# Nanobody side chains against a dihydroneopterin aldolase

The target is 7,8-dihydroneopterin aldolase from *Planctobacterium marinum*.

Target sequence: MDKIIINGLLIDTIIGVYDWEREKSQRVILNLVLKTDLNLPMQSDNVADTIDYAAIVQRIEKLAEQHRPELLERFAELIFADLFSLFPLTEIQLQILKPDILQQVDTIGIEITRTRELYVPKGVKG

Starting nanobody, numbered sequentially along the chain: QVQLQQSGGGLVQAGGSLRLSCAASGRTDDILNMGWFRQAPGKEREFVGGILWATGSTTYADSVRGRFTISRDDAKATVYLQMNSLKPEDTAVYYCATLVFDPDDTPYGVEWIWGQGTQVTVSS

A model of the two together, with the target as the first chain:
């Protein structure tokens, strides 16, 4: 089982609930650890022999452009749903960090780990 | 919370067509994806097809690819399943389902919400 590590991915997105957060993008930092299994049955016609991490980055960038999530957790769940559907990943550990507007810390963020079974609509456990 | 209301279904001859609808109401901003599953008598529930809400990308099970089409109306939070060239093996109860973000849990999570199901019967 191979892991892909993507550290320090810089994403410009509109995120947060305050009026100023809704009006201009912030740069957030994503750190990902992706576990792979190339034998997984994919829901897409595009079955890859290997994981293309550049394609993963492009999907995340597309999500950030198309969505304006109010919560880091919602952005994380959008990422999980998209990546598990398109790539043969068994587990994603995702950390999202943004500058702290409260000025007590340098950054604030979340770290969420998810497994594929929650996001692939197989119907095995209903 | 999200609620799903299915419509459509019924009896059709092989080679015919049907369209199923699934309308979501409630916290529809929390939808991550929507899709269709089916369960024939004595069989496990299986995936039919789905749509990623963020991007509009669709996926299909191999058994229905080229015959079934998923579309959506974003303004109504409604997903359609157009079923063409129906075969007797497509006979099943069809379920709409959606994966939703649950902002009321701590820590935040996701939940599958299921529609009530509708019977599709394809006679030979």
């Amino acid at each position: 089982m191979d892991k892909i590590i993507i550290n320090g991915l810089l994403i410009d997105t509109i995120i947060g609930v305050y009026d100023w957060e809704r009006e201009k993008s912030q740069r957030v930092i994503l750190n990902l650890v992706l576990k792979t299994d190339l034998n997984l049955p994919m829901q897409s016609d595009n079955v890859a022999d290997t994981i293309d991490y550049a394609a993963i980055v492009q999907r995340i960038e597309k999500l950030a452009e198309q969505h304006r999530p109010e919560l880091l957790e919602r952005f994380a769940e959008l990422i999980f749903a998209d990546l598990f559907s398109l790539f043969p990943l068994t587990e994603i550990q995702l950390q999202i960090l943004k500058p702290d507007i409260l000025q007590q810390v340098d950054t604030i963020g979340i770290e969420i780990t998810r497994t594929r079974e929650l996001y692939v609509p197989k119907g095995v456990k209903g | 919370q999200v609620q799903l209301q299915q419509s459509g279904g019924g009896l059709v001859q092989a080679g015919g067509s049907l369209r199923l609808s699934c309308a979501a109401s409630g916290r529809t901003d929390d939808i991550l994806n929507m899709g269709w599953f089916r369960q024939a008598p004595g069989k496990e529930r299986e995936f039919v097809g789905g749509i990623l809400w963020a991007t509009g990308s669709t996926t299909y099970a191999d058994s229905v690819r080229g015959r079934f089409t998923i579309s959506r109306d974003d303004a109504k939070a409604t997903v359609y399943l157009q079923m063409n060239s129906l075969k007797p093996e497509d006979t099943a109860v069809y379920y709409c389902a959606t994966l939703v973000f649950d902002p009321d849990d701590t820590p935040y999570g996701v939940e599958w919400i299921w529609g009530q199901g509708t019977q599709v019967t394809v006679s030979s």

Every structure here is a computed model, and every statement about binding rests on calculated interface scores, not on laboratory measurement.

## Asn33 in CDR1 and Asp105 in CDR3

The first design carried asparagine 33 to aspartate, in CDR1 of the binder. The starting nanobody had no dependable modelled pose, so no target contact could be assigned to Asn33. In terms of binding the target, the mutation presumably left the binder inferior to the baseline. Asp33 had no reliable pose either, so the contacts could not explain the drop. The starting sequence remained the baseline.

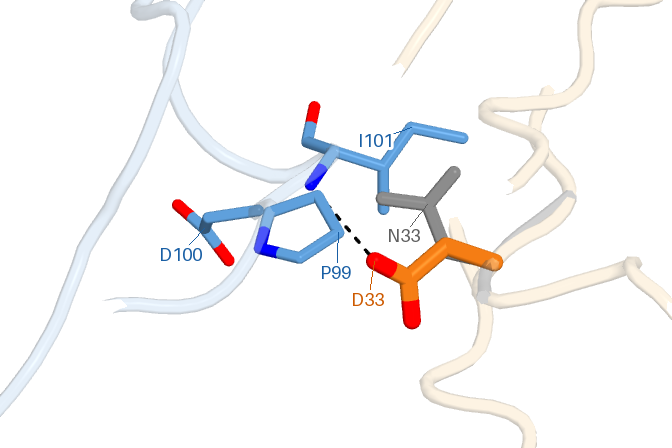
Asparagine 33 to aspartate, with the old binder laid onto the new pose: old side chain gray, new one orange, and the target's Pro99, Asp100 and Ile101 blue. Here and below, any dashes link polar atoms that lie close in one sampled model; the text follows the consensus of the predictions, so the two can differ.

The next design changed aspartate 105 to glycine, in the binder's CDR3. Here too the old residue had no contact that could be trusted. Were the binder to take on this mutation, the predicted result would be an improvement in binding, and Gly105 was carried forward. The complex now had a pose clear enough to read, yet Gly105 itself made no lasting contact with the target. The contacts therefore did not show why it helped; losing a negative charge and a side chain may have let the loop settle differently.

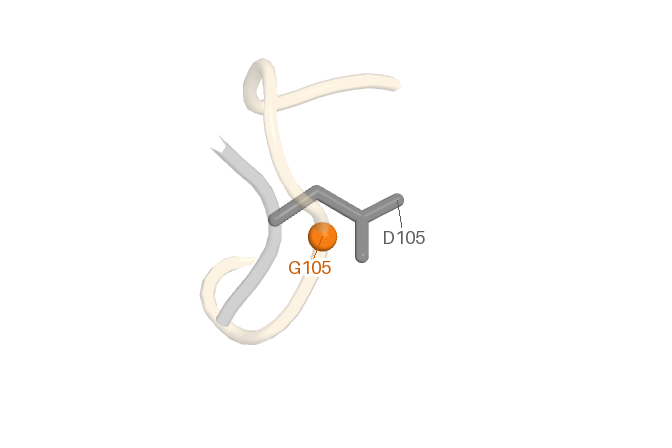
Aspartate 105 to glycine, where no target residue lies close enough to be drawn.

## CDR2 and CDR1 along the Glu77 to Leu86 helix

Leucine 52 to tyrosine came next, in CDR2. In the baseline, Leu52 sat against the target's Asp82, Ser85 and Leu86. A quick look at the mutation suggested that it would hurt binding badly, and the baseline stood. No reliable pose survived, so Tyr52 had no contacts to compare. Tyrosine is much larger than leucine and carries a polar hydroxyl, which may have suited this site poorly.

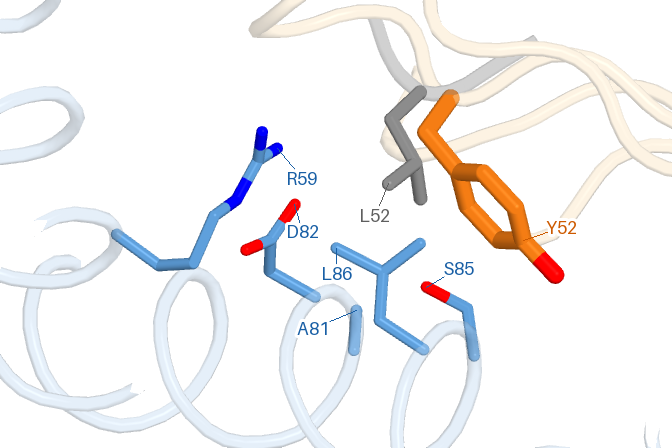
Leucine 52 to tyrosine, with the target's Arg59, Ala81, Asp82, Ser85 and Leu86.

Another design replaced leucine 32 with glutamate, in CDR1. Leu32 had rested on the target's Glu77 and Leu78. The variant's predicted grip on the target was far looser than before, and the mutation was dropped. The model no longer placed the binder with confidence. A likely reason is charge: glutamate would bring a second negative group towards Glu77 while giving up the greasy surface that had faced Leu78.

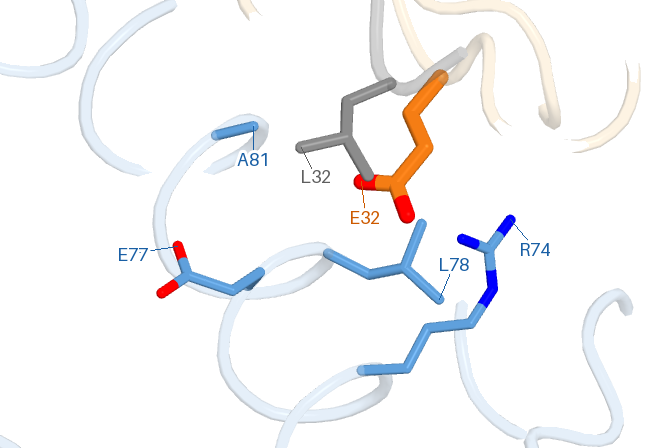
Leucine 32 to glutamate, laid onto the earlier pose, with the target's Arg74, Glu77, Leu78 and Ala81.

Three mutations then arrived together: leucine 32 to asparagine in CDR1, and serine 57 to threonine and threonine 59 to isoleucine in CDR2. Leu32 had the contacts just described, Ser57 hydrogen-bonded to the target's Arg59, and Thr59 only grazed Ser85 and Leu86. As for this trio, it was predicted to bind the target much more loosely, so none of it was kept. All three positions lost their modelled contacts along with the pose. Polar asparagine may have been a poor stand-in for leucine, but the blame could not be divided among the three.

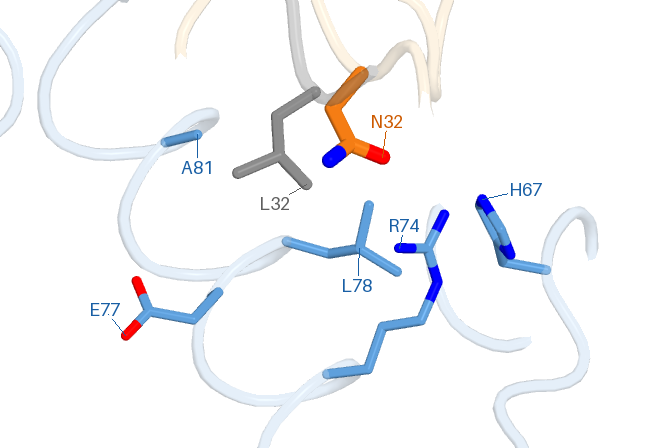
Leucine 32 to asparagine, laid onto the earlier pose, with the target's His67, Arg74, Glu77, Leu78 and Ala81.

Position 52 was revisited with leucine 52 to valine, again replacing a side chain packed against Asp82, Ser85 and Leu86. Following the mutation, the binder–target complex showed impaired predicted binding, and Leu52 stayed. This time the pose held. Val52 kept only Asp82, probably because its side chain is shorter. Elsewhere, the binder's Asp30 lost a salt bridge with the target's Arg74, Phe101 came away from Leu71, and Val110 exchanged Tyr119 for Leu118.

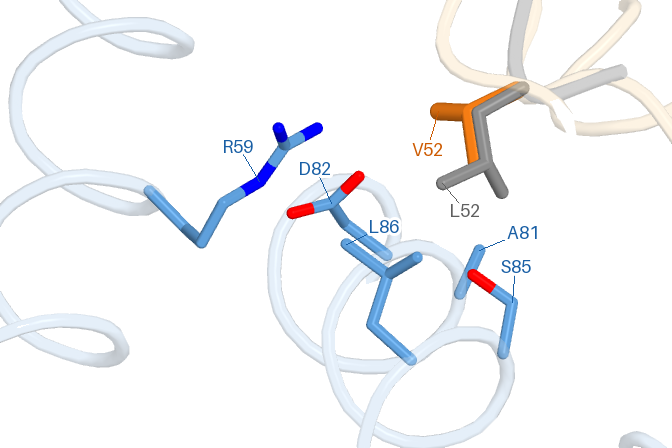
Leucine 52 to valine, with the target's Arg59, Ala81, Asp82, Ser85 and Leu86.

## CDR3 against Leu71 to Glu77 and Leu118 to Pro121

The next design combined three CDR3 mutations: leucine 99 to methionine, valine 110 to phenylalanine and tryptophan 112 to aspartate. Leu99 had packed on the target's Tyr119, and Val110 on Glu77 and Tyr119. Trp112 had lain over Tyr119, Val120 and Pro121, its side chain also hydrogen-bonding to the backbone of Leu118. In terms of binding the target, the combination presumably made the binder far inferior to the baseline, which was retained. No dependable pose remained. Swapping a broad aromatic for a small charged residue at 112 may have contributed, but no single mutation could be held responsible.

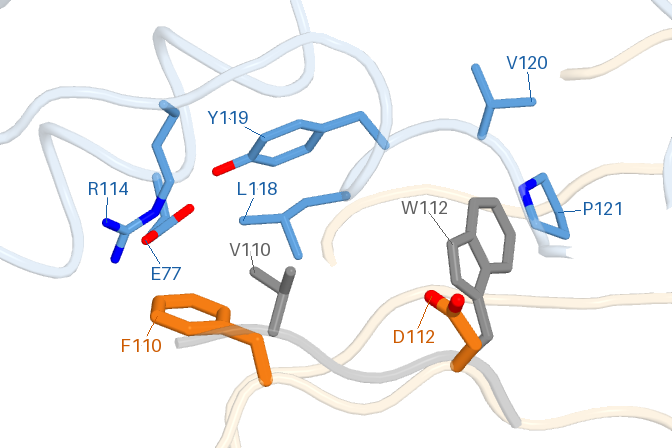
Valine 110 to phenylalanine and tryptophan 112 to aspartate, laid onto the earlier pose, with the target's Glu77, Arg114, Leu118, Tyr119, Val120 and Pro121.

Tyrosine 108 to valine followed, also in CDR3. Tyr108 had packed on the target's Leu71 and Glu73, and its backbone hydrogen-bonded to Arg114. Were the binder to take on this mutation, the expected result would be essentially no change in binding; the baseline kept its tyrosine. Val108 retained the backbone bond to Arg114 but lost the side-chain packing, and Trp112 let go of Val120. The aromatic ring at 108 seemingly contributed little to the predicted binding.

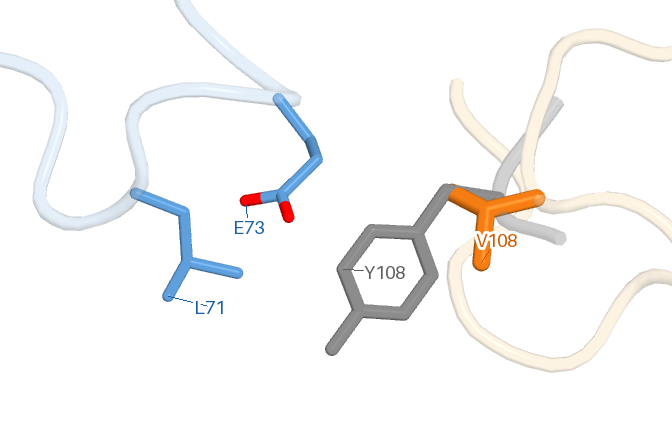
Tyrosine 108 to valine, with the target's Leu71 and Glu73.

Phenylalanine 101 to valine tested another CDR3 aromatic, one that spanned the target's Leu71, Glu73, Arg74 and Glu77. A quick look suggested severe harm to binding, and Phe101 was kept. The confident pose disappeared, and the valine contacts with it. Valine is smaller and has no ring, so it probably could not cover the same four residues.

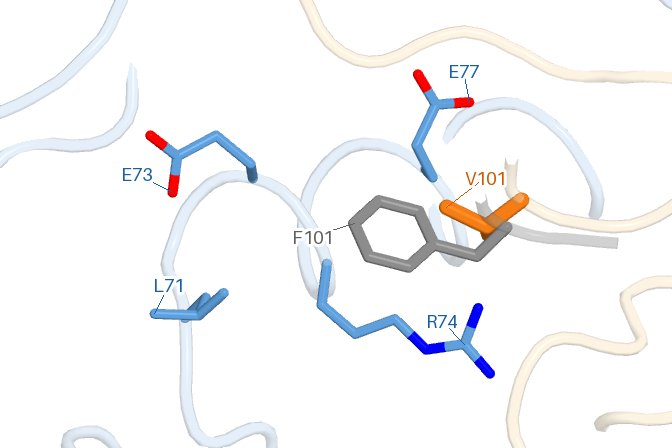
Phenylalanine 101 to valine, with the target's Leu71, Glu73, Arg74 and Glu77.

## CDR2 and CDR1 from Ser85 to His67

Back in CDR2, a design changed threonine 59 to lysine. The threonine made only marginal contact with Ser85 and Leu86 of the target. The variant's predicted grip was far looser than before, so the lysine was not carried forward. It had no trustworthy contacts. Light contact evidently did not mean free choice: a long, positively charged side chain may have been hard to accommodate beside Leu86.

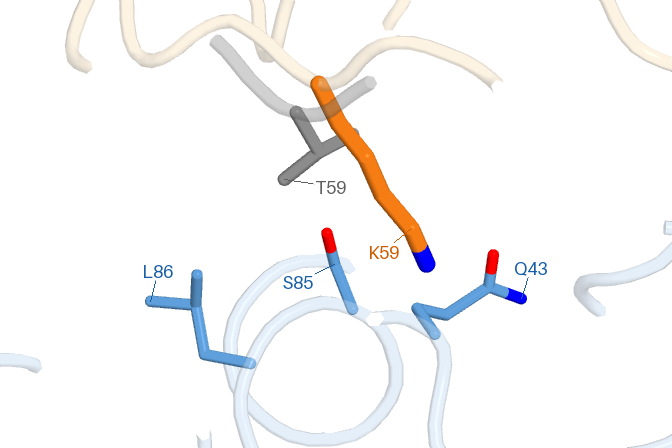
Threonine 59 to lysine, with the target's Gln43, Ser85 and Leu86.

A CDR1 trio was next: aspartate 29 to glutamate, isoleucine 31 to tyrosine and leucine 32 to methionine. Asp29 had offered a backbone hydrogen bond to the target's Arg74, Ile31 had no lasting contact, and Leu32 packed on Glu77 and Leu78. As for these mutations on this binder, they were predicted to loosen binding greatly, and the baseline was unchanged. None of the three had a reliable contact afterwards. Glutamate preserves aspartate's charge and methionine is still nonpolar, so neither charge nor polarity at those two positions offered an obvious reason, and the mutations were not separated.

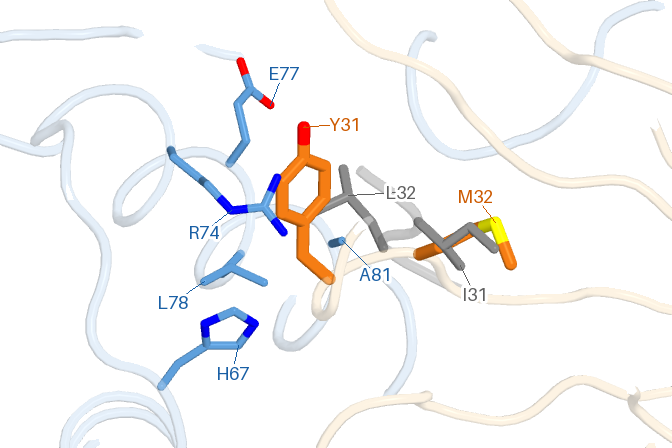
Leucine 32 to methionine and isoleucine 31 to tyrosine, laid onto the earlier pose, with the target's His67, Arg74, Glu77, Leu78 and Ala81.

Alanine 54 to leucine, in CDR2, enlarged a small residue that packed on the target's His67. Following the mutation, the complex showed impaired predicted binding, and Ala54 remained in the baseline. The modelled pose was no longer dependable. The extra bulk may have been too much for the space near His67.

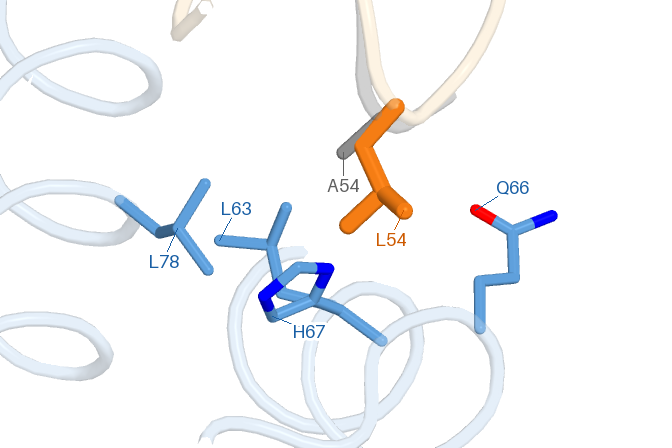
Alanine 54 to leucine, with the target's Leu63, Gln66, His67 and Leu78.

## Phe101 in CDR3, then Leu52 and Thr55 in CDR2

Phenylalanine 101 returned, this time changed to histidine. The old side chain still covered Leu71, Glu73, Arg74 and Glu77. In terms of binding the target, the mutation presumably made the binder far inferior to the baseline, so phenylalanine stayed. No reliable contacts remained for His101. Histidine is aromatic but smaller and more polar, which suggests that a ring alone was not enough here.

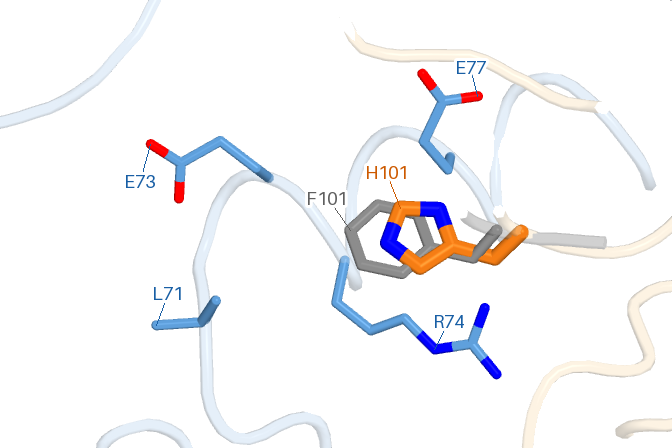
Phenylalanine 101 to histidine, with the target's Leu71, Glu73, Arg74 and Glu77.

Leucine 52 to histidine then put a polar ring where leucine had packed on Asp82, Ser85 and Leu86. Were the binder to take on this mutation, the predicted result would be a large loss of binding, and it was set aside. The pose again became unreliable. Histidine's polarity probably made it a weak substitute for leucine's nonpolar surface.

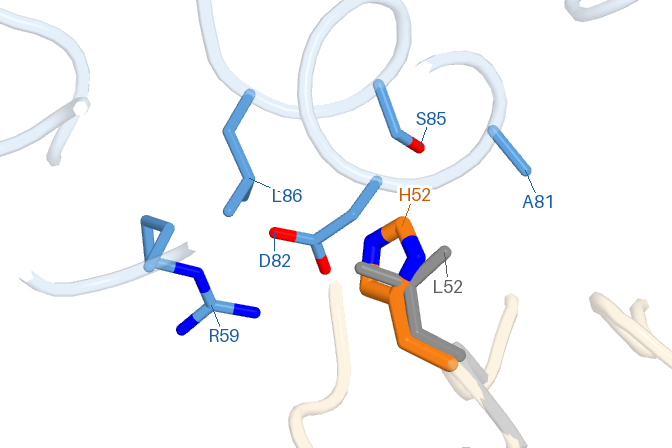
Leucine 52 to histidine, with the target's Arg59, Ala81, Asp82, Ser85 and Leu86.

Nearby, threonine 55 to glutamine altered a residue that hydrogen-bonded to the target's Arg59 and packed on Lys62. A quick look suggested that the mutation would hurt binding badly, and Thr55 was retained. Gln55 had no dependable contacts. Glutamine can also hydrogen-bond, so its greater length is the likelier problem.

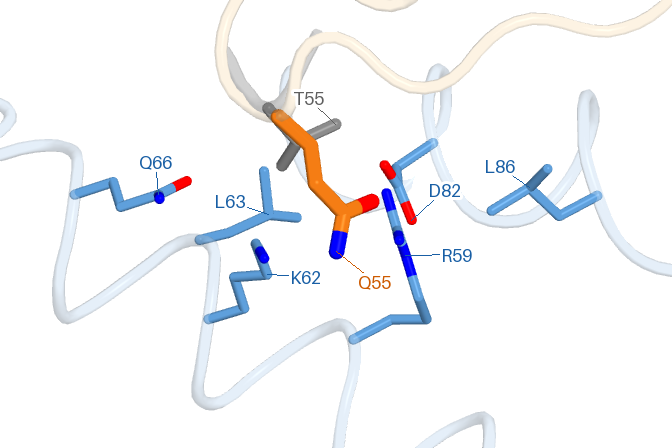
Threonine 55 to glutamine, laid onto the earlier pose, with the target's Arg59, Lys62, Leu63, Gln66, Asp82 and Leu86.

## Position 110 in CDR3, and the face formed by CDR1 and CDR2

Valine 110 to proline changed a CDR3 residue that packed on the target's Glu77 and Tyr119. The variant's predicted grip on the target was tighter than before, and Pro110 joined Gly105 in the baseline. Pro110 kept Tyr119 but not Glu77, and Tyr108 lost its backbone hydrogen bond to Arg114. The listed contacts had thinned, so they did not account for the gain; proline's restricted backbone may have steadied the loop.

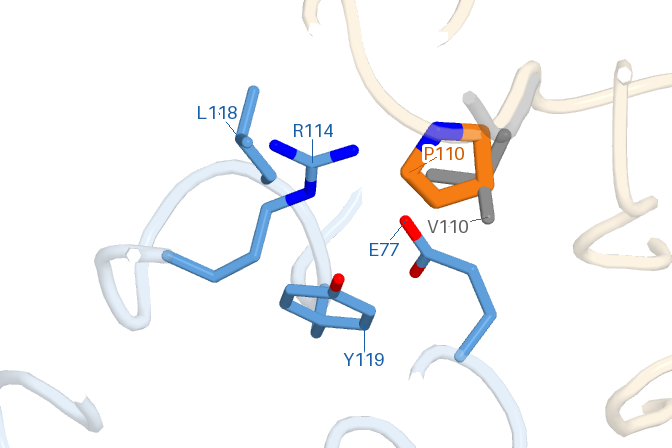
Valine 110 to proline, with the target's Glu77, Arg114, Leu118 and Tyr119.

Leucine 52 to valine was then tried on this new baseline, where Leu52 still packed on Asp82, Ser85 and Leu86. As for the mutation on this binder, it was predicted to bind the target much more loosely, and leucine stayed. Val52 now had no reliable pose. Its shorter side chain again offered less nonpolar surface, though that alone did not explain why the loss was larger than before.

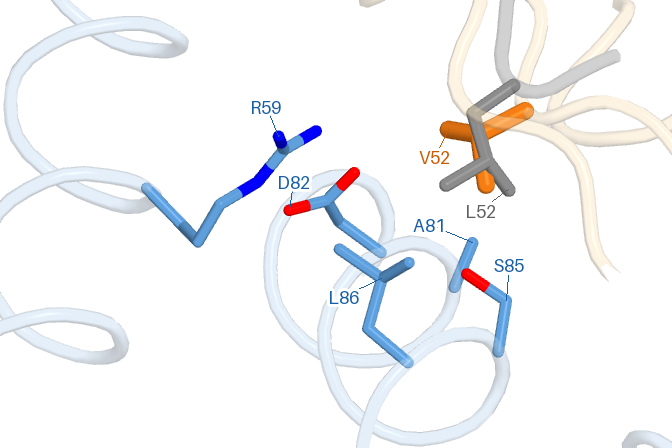
Leucine 52 to valine on the later baseline, with the target's Arg59, Ala81, Asp82, Ser85 and Leu86.

A further design joined asparagine 33 to isoleucine in CDR1 with leucine 52 to valine and serine 57 to valine in CDR2. Asn33 had no lasting contact, Leu52 made its usual three, and Ser57 hydrogen-bonded to the target's Arg59. Following these mutations, the complex showed improved predicted binding, and all three were carried forward. Ile33 packed on Ala81 and Tyr119, Val52 on Ala81 and Asp82, and Val57 on Ser85 and Leu86 in place of its bond to Arg59. In the framework, Arg45 shifted its backbone pairing from Lys125 to Val124 and packed on Gly126, while Phe47 moved from Gln43 to Pro121; Leu32 lost Leu78. The added nonpolar contact plausibly helped, but the share due to each mutation was not isolated.

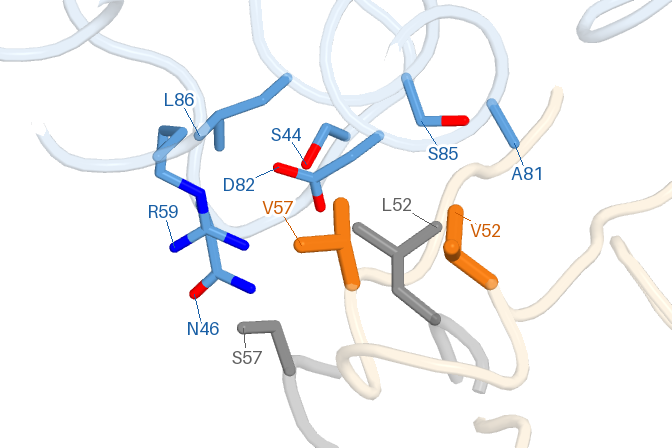
Leucine 52 to valine and serine 57 to valine, with the target's Ser44, Asn46, Arg59, Ala81, Asp82, Ser85 and Leu86.

This last design was the overall best, predicted to bind far better than the starting nanobody and with a confident modelled interface. It combined Ile33, Val52, Val57, Gly105 and Pro110.

Final nanobody: QVQLQQSGGGLVQAGGSLRLSCAASGRTDDILIMGWFRQAPGKEREFVGGIVWATGVTTYADSVRGRFTISRDDAKATVYLQMNSLKPEDTAVYYCATLVFDPDGTPYGPEWIWGQGTQVTVSS

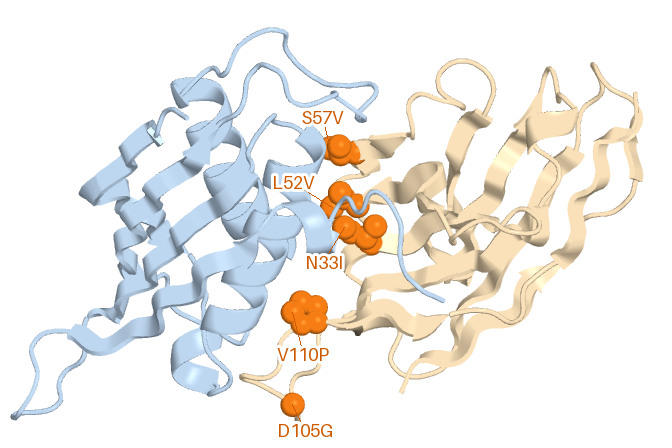
The whole final complex, target pale blue and binder pale orange, with the side chains that differ from the start shown as orange spheres.

## What this target wants from a binder

The predictions favored a nonpolar center with a few well-placed polar contacts around it. In CDR3, Phe101 was the clearest anchor: it covered Leu71, Glu73, Arg74 and Glu77, and neither valine nor histidine could replace it. Trp112, against Leu118 and Pro121, looked important too, but was changed only in company. Position 108 tolerated losing its aromatic ring, while glycine at 105 and proline at 110 were favored for reasons the contacts left open.

In CDR1, leucine suited position 32; glutamate there was strongly disfavored, while asparagine and methionine were tested only within losing groups. Asp30 paired with Arg74, a sensible match of opposite charges.

In CDR2, position 52 called for a modest aliphatic side chain, not tyrosine or histidine. Valine was favored there only alongside Ile33 and Val57, so the three are best treated as a set. The predictions also favored keeping Ala54 small beside His67, Thr55 short near Asp82, and Thr59 uncharged among Gln43, Ser44, Ser85 and Val120. What they advised against was added bulk at 54, extra length at 55, and charge at 32 or 59.